User: Which surface does this nanobody cover on its target, a YopX family protein from Exiguobacterium?

Target: MNDISFRAWHNEREWMYEVTSINLKTGTLAIEYDEMSERVPMKDVTLLPFTGLYDTRGRRIYVRDIVECVYEPWDTPTIDQVHMNGGRILYGNCIAAHVFNSHEFVHVIGNALEHPERLNKNKDDEVKRHCGVCHEITLNQDWCDKCLRHSEEMRAEIQRRKAEKQKRREGRSSG

Starting nanobody: DVQLQASGGGSVQAGGSLRLSCVASQNISNFDWLGWYRQVPGSQRERVALILISGILYAGSVEGRFTISRDNAKNSIYLQMNNLKPEDSAVYYCRAGDSNDYWGQGTQVTVSS

Folding the sequences together gives this model.
């Protein structure tokens, strides 16, 4: 292993710490803050591993970090968190490495546990509106899981409408 | 309802300067990012400069010559354009975003040799 690192969010204290050791036999870890060290039970923290990814300033990206990102295919700033799902490192619904390889602008701006107010709300209304941002994107590898899922849902709806002889619709949500 | 009104365009000779302004109808500190884009007819709009939460991003073709700035008290975004070149001729648009994406009206910049 080349680079293993953790941060720990103490659930009761609501504070982020560096991790200096983990003792699996005792179920404890050492947390550090401002040169002070303390051993706490693992059950008292949310453990946040280093993802193996770095931002464009060379900072480590940890699980649940909030990243401000601008990359070429979408040319629009985004803010979302990094998380693990099924052995993949995701940025929102996209594979993080694919998003960050553009090397345009990738900056850690916080962590979702520490700074929840810095997350955008781009997931709240996705089901009810057009994927207006993504329908203009032509690069296959630049589609995140959210946009790909939406594309599959749109394709399924179009096929259902063809089976029912419905009119084509472009643009409006029903009100 | 957010409105962005761009102004300050005009004609200038190569080597000259212009300052673009964009006035927002709402407090600009509410936006996650602010920026300027430009478009030459027949091309898609391209990013010129962005003010982001964690920094400022310039297009490589304008870095060192253009400066984006903001004045929260005046709800305004600026683009100072120095050492202008004929290839900078375009319609310039201000843009701002939060959970939504807002565009201003364009202002024409024409740089003659």
């Amino acid at each position: 292993m080349n680079d293993i690192s953790f941060r720990a969010w103490h659930n009761e204290r609501e504070w982020m710490y560096e991790v200096t050791s983990i003792n699996l036999k005792t179920g404890t870890l050492a947390i550090e803050y401002d040169e002070m060290s303390e051993r706490v039970p693992m059950k008292d923290v949310t453990l946040l591993p280093f993802t193996g990814l770095y931002d464009t300033r060379g900072r480590r990206i940890y699980v649940r970090d909030i990243v401000e990102c601008v990359y070429e295919p979408w040319d629009t700033p985004t803010i979302d968190q990094v998380h693990m799902n099924g052995g993949r490192i995701l940025y929102g619904n996209c594979i993080a490495a694919h998003v960050f390889n553009s090397h345009e602008f990738v900056h850690v701006i916080g962590n979702a546990l520490e700074h929840p107010e810095r997350l955008n709300k781009n997931k709240d209304d996705e089901v009810k509106r057009h994927c207006g941002v993504c329908h203009e994107i032509t690069l296959n590898q630049d589609w995140c899981d959210k946009c790909l899922r939406h594309s599959e849902e749109m394709r399924a709806e179009i096929q259902r409408r063809k089976a029912e002889k419905q009119k084509r619709r472009e643009g409006r949500s029903s009100g | 309802d957010v409105q962005l009104q761009a102004s300050g365009g005009g004609s200038v000779q190569a080597g000259g300067s212009l300052r673009l302004s964009c006035v927002a109808s709402q407090n600009i500190s509410n936006f996650d990012w602010l920026g300027w884009y430009r478009q030459v007819p027949g091309s898609q709009r391209e990013r010129v400069a962005l003010i982001l939460i964690s920094g400022i991003l310039y297009a490589g073709s304008v870095e060192g010559r253009f400066t984006i700035s903001r004045d929260n008290a005046k709800n305004s975004i600026y683009l100072q354009m120095n050492n202008l070149k004929p290839e900078d001729s375009a319609v310039y648009y201000c843009r701002a975003g939060d959970s939504n994406d807002y565009w201003g009206q364009g202002t024409q910049v024409t740089v003659s040799s």

Expert: It covers target strand residues E68, V70, I79, F105, H107 and I109, plus loops bearing D75, P77 and E104. Numbering is sequential along each chain, without antibody conventions. All structures and binding effects here are computed, and none has been checked by experiment.

User: With that nanobody as the reference, what does L52H+L57Q do?

Expert: Both CDR2 leucines lie against target V70 and F105, and L52 also meets E68 and P77. The pair is predicted to weaken binding greatly. No reliable pose emerges. Polar side chains probably suit this greasy patch poorly, though neither swap is isolated.

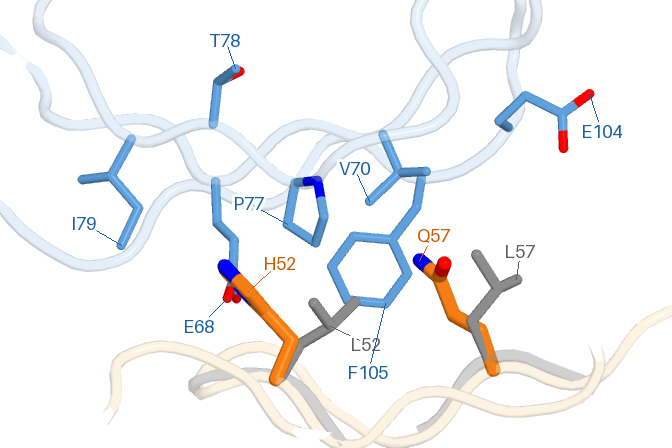
L52H+L57Q near target V70, P77 and F105, with old side chains gray, new ones orange and target residues blue. Only one of the repeated predictions is pictured each time, with dashes for its possible hydrogen bonds; the text follows the consensus of the predictions, so the two can differ.

User: And L57P?

Expert: Binder L57 covers target V70 and F105. Proline is expected to reduce affinity sharply. The placement becomes uncertain, perhaps because proline shortens the side chain's reach and constrains the backbone.

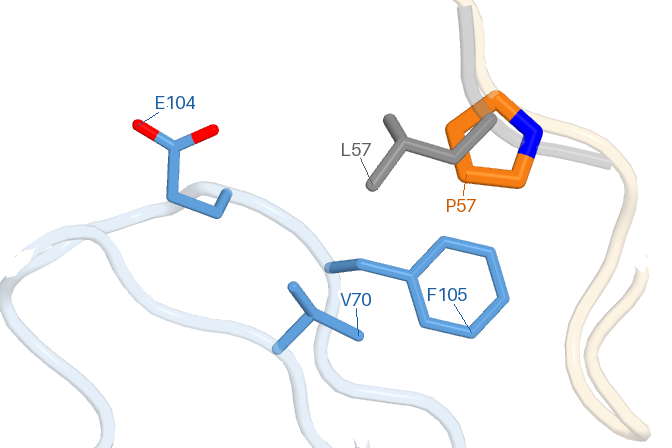
L57P beside target V70, E104 and F105.

User: What about I53H?

Expert: In CDR2, I53 touches target I79 and I109 while its backbone hydrogen-bonds to E68. This swap is predicted to weaken binding. The mutant has no dependable pose, but a polar ring may be a poor substitute beside those isoleucines.

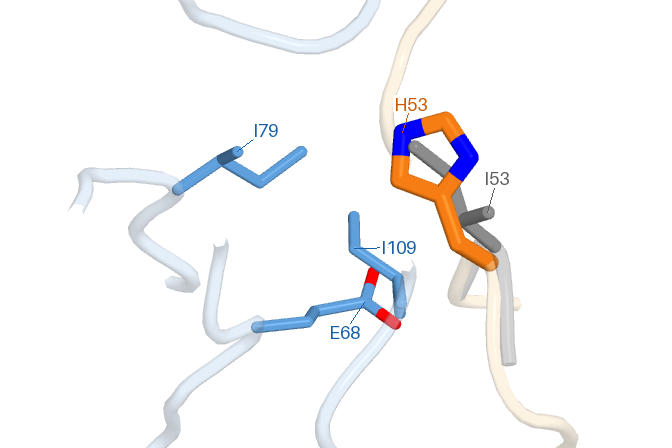
I53H near target E68, I79 and I109.

User: How does L52F+L57W fare?

Expert: It replaces both leucines over target V70 and F105 with aromatics. A large reduction in affinity is expected. The complex is unresolved, and my inference is that the rings fit poorly despite being hydrophobic.

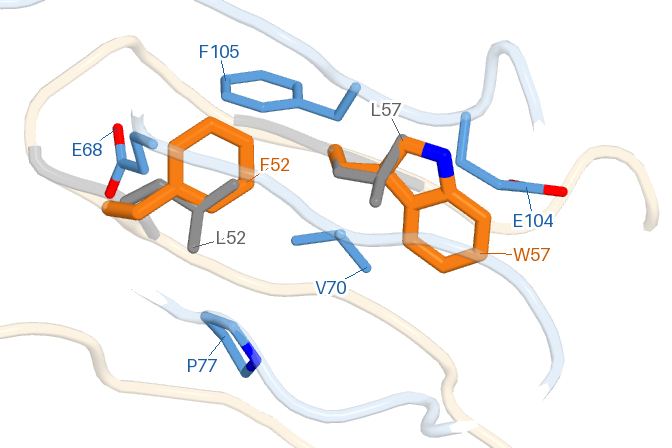
L52F+L57W near target V70, P77 and F105.

User: What happens with G55A+R95V?

Expert: G55 in CDR2 grazes target F105, and R95 in CDR3 brushes D75 and T76. Together the swaps are predicted to weaken binding substantially. No convincing pose results, and those faint contacts don't explain the loss. The loop may need glycine's flexibility, but either swap could be responsible.

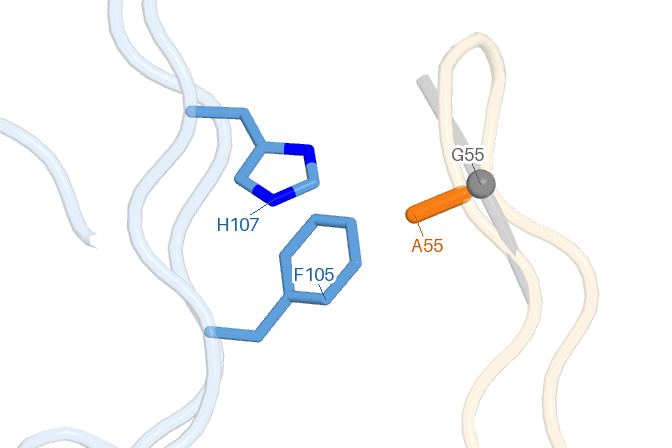
The G55A swap beside target F105 and H107.

User: And S54A+L57I?

Expert: S54 in CDR2 hydrogen-bonds to target E68 and H107 through both side chain and backbone, while L57 rests on V70 and F105. The pair is expected to reduce affinity considerably. The pose is uncertain. Alanine lacks the hydroxyl and isoleucine branches closer to the backbone, so both could contribute.

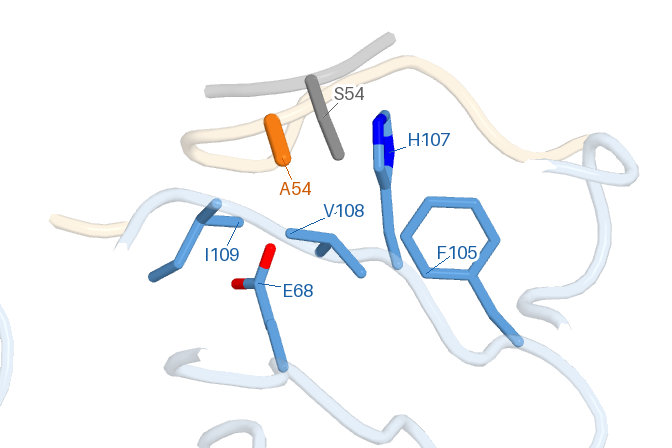
The S54A swap near target E68 and H107.

User: What does L52F do alone?

Expert: Binder L52 nestles among target E68, V70, P77 and F105. Phenylalanine is predicted to weaken binding greatly. Again there is no trustworthy placement. This swap suffices for a large loss, suggesting that the space suits leucine better than a rigid ring.

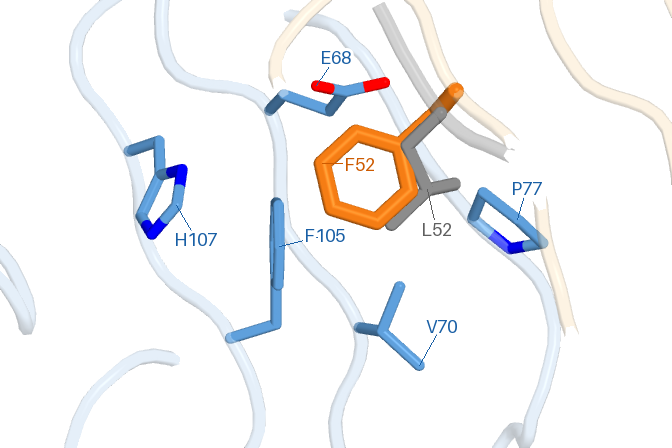
L52F amid target E68, V70, P77 and F105.

User: How about R95I?

Expert: The binder's arginine only skims target D75 and T76. Isoleucine is expected to enhance affinity greatly, and this mutant becomes the reference. I95 itself just brushes T76, but binder Y37 now leans against that threonine and D101 touches and hydrogen-bonds to it, while L52 loses V70. Removing a long, charged side chain may let its neighbors settle onto the target loop. That casts suspicion on G55A in the earlier pair, although valine is untested alone.

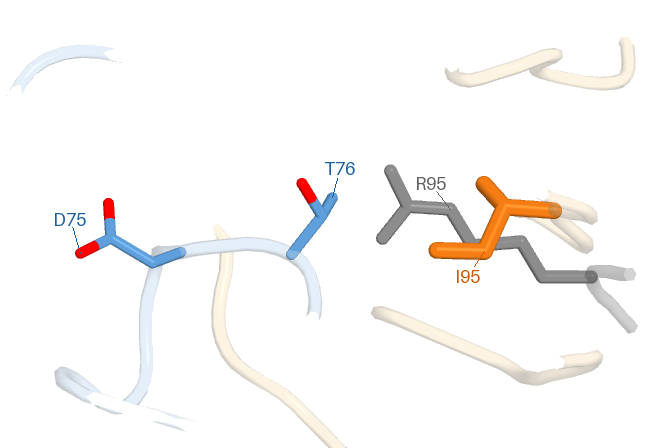
R95I beside target D75 and T76.

User: What does S54G do to this reference?

Expert: The binder's serine bonds to target E68 and H107. Glycine is predicted to weaken binding. The backbone hydrogen bonds survive, but the side-chain ones vanish; binder I53 also loses side-chain contact with E68, while L52 regains V70. The hydroxyl probably helps secure the loop.

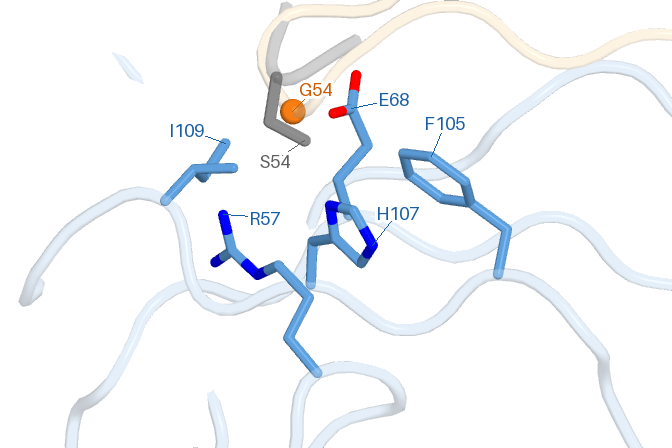
S54G near target E68 and H107.

User: And D32S+I95Y?

Expert: In the reference, D32 of CDR1 touches target I79 and forms a salt bridge with K121, while I95 grazes T76. The pair is predicted to strengthen binding and becomes the new reference. S32 has no lasting contact, whereas Y95 lies against target T76 and P77 and hydrogen-bonds to K128. Binder W33 trades T76 for T78, I79 and a hydrogen bond to E68; L50 loses V70 and L52 loses E68. Tyrosine's ring and hydroxyl plausibly suit the loop and nearby lysine, but the credit belongs to the pair.

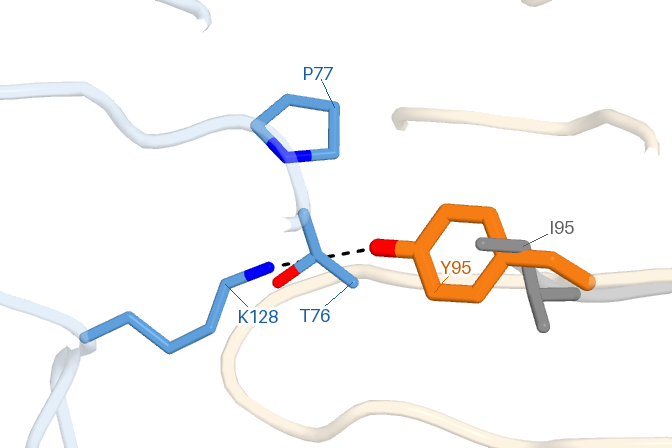
The I95Y swap near target T76, P77 and K128.

User: What about S54L+L57I?

Expert: Binder S54 retains its bonds to target E68 and H107, and its backbone also reaches target R57. Binder L57 still covers V70 and F105. Expect a steep reduction in affinity. No reliable pose is found. Leucine probably crowds the serine's polar site, though L57I may contribute too.

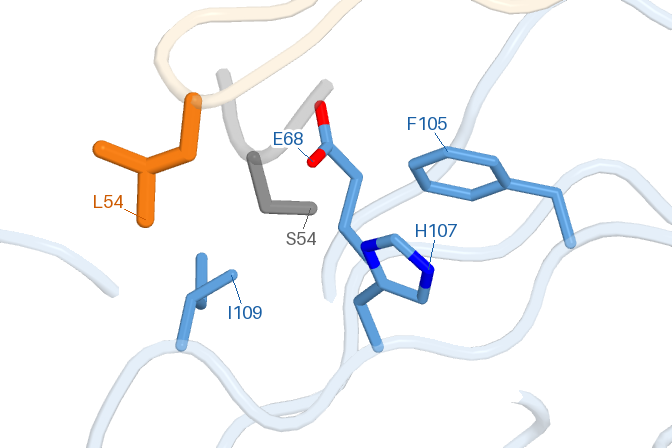
The S54L swap near target E68, F105 and H107.

User: How does L57F+Y58L compare?

Expert: Binder L57 sits on target V70 and F105, and its CDR2 neighbor Y58 lightly touches E104. These swaps are predicted to weaken binding markedly. F57 merely grazes E104, and L58 makes no persistent contact. Binder W33 loses target K128, E46 loses P73, and S54 loses its backbone bond to H107. Giving up the hydrophobic patch may unsettle the wider interface.

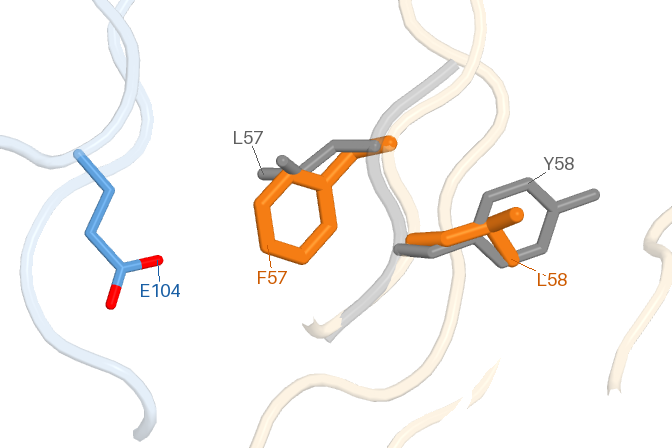
L57F+Y58L near target E104.

User: And G55K+Y95Q?

Expert: Binder G55 skims target R57 and F105, while Y95 engages T76, P77 and K128. Affinity is expected to be greatly reduced. The placement is uncertain. Lysine would bring bulk and positive charge near the target's arginine, and glutamine gives up the ring, so either could matter.

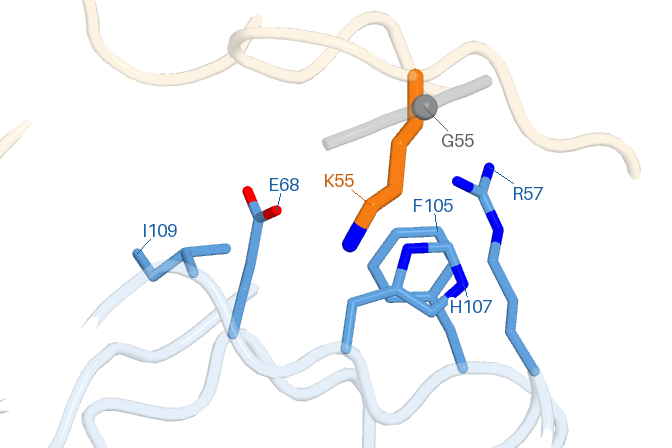
The G55K swap near target R57 and F105.

User: What does I53N+N100L do?

Expert: Binder I53 touches target E68 and bonds to it through the backbone; N100 in CDR3 grazes E126 and L139. The prediction is much weaker binding. There is no dependable pose. As with histidine, a polar residue at 53 may be unsuitable, but this pair cannot establish that.

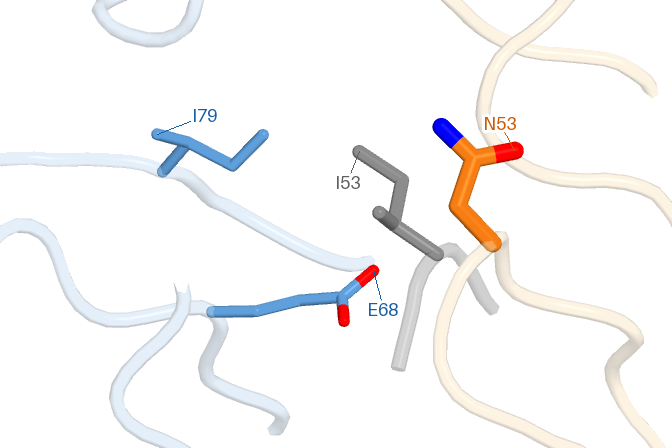
The I53N swap beside target E68 and I79.

User: And N100M?

Expert: The binder's asparagine has only glancing contact with target E126 and L139. Methionine is expected to leave affinity essentially unchanged, so the reference stays. M100 finds no steady partner, suggesting that this position contributes little.

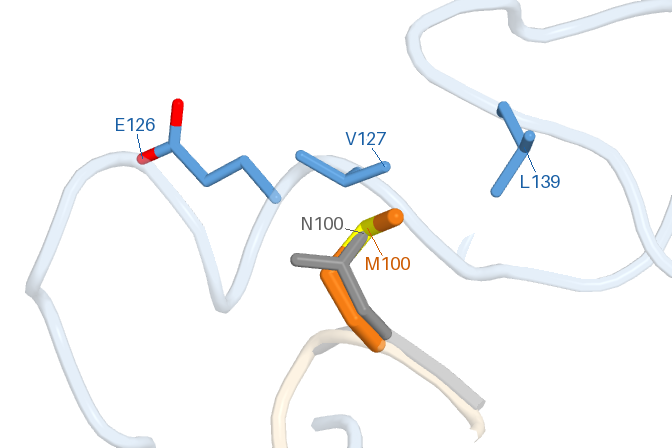
N100M near target E126, V127 and L139.

User: Which design comes out best, and what does this target want?

Expert: The best carries D32S+R95Y relative to the start, reached by way of R95I. It has a confidently modeled interface and is predicted to bind far more strongly.

Final nanobody: DVQLQASGGGSVQAGGSLRLSCVASQNISNFSWLGWYRQVPGSQRERVALILISGILYAGSVEGRFTISRDNAKNSIYLQMNNLKPEDSAVYYCYAGDSNDYWGQGTQVTVSS

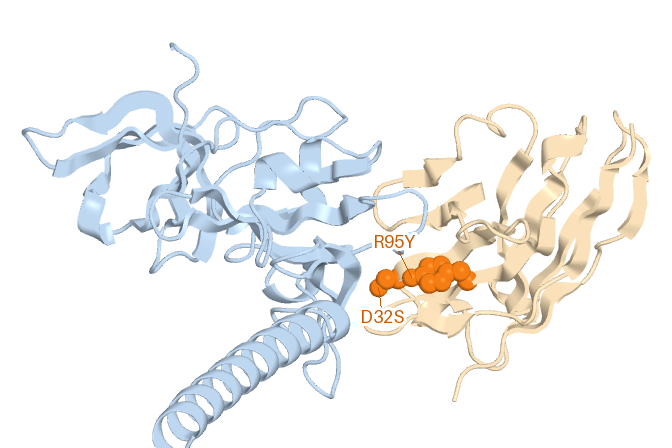
The final complex, with the target pale blue, the binder pale orange and side chains differing from the start as orange spheres.

The predictions favor leucines at binder 52 and 57 over target V70 and F105, isoleucine at 53, and serine at 54 to hydrogen-bond with E68 and H107. At 95 they favor an uncharged side chain by target T76: isoleucine over arginine, and better still tyrosine reaching P77 and K128, tested together with S32.

Binder W33, Y37, R47 and D101 complete the core of the modeled interface, with R47 and D101 forming salt bridges to target E104 and K128, though none is varied here. Position 100 tolerates methionine without benefit. The predictions argue against phenylalanine at 52, histidine at 53, glycine at 54 and proline at 57. On the less direct evidence of paired swaps, they also discourage replacing G55 or putting polar or aromatic residues in place of either CDR2 leucine.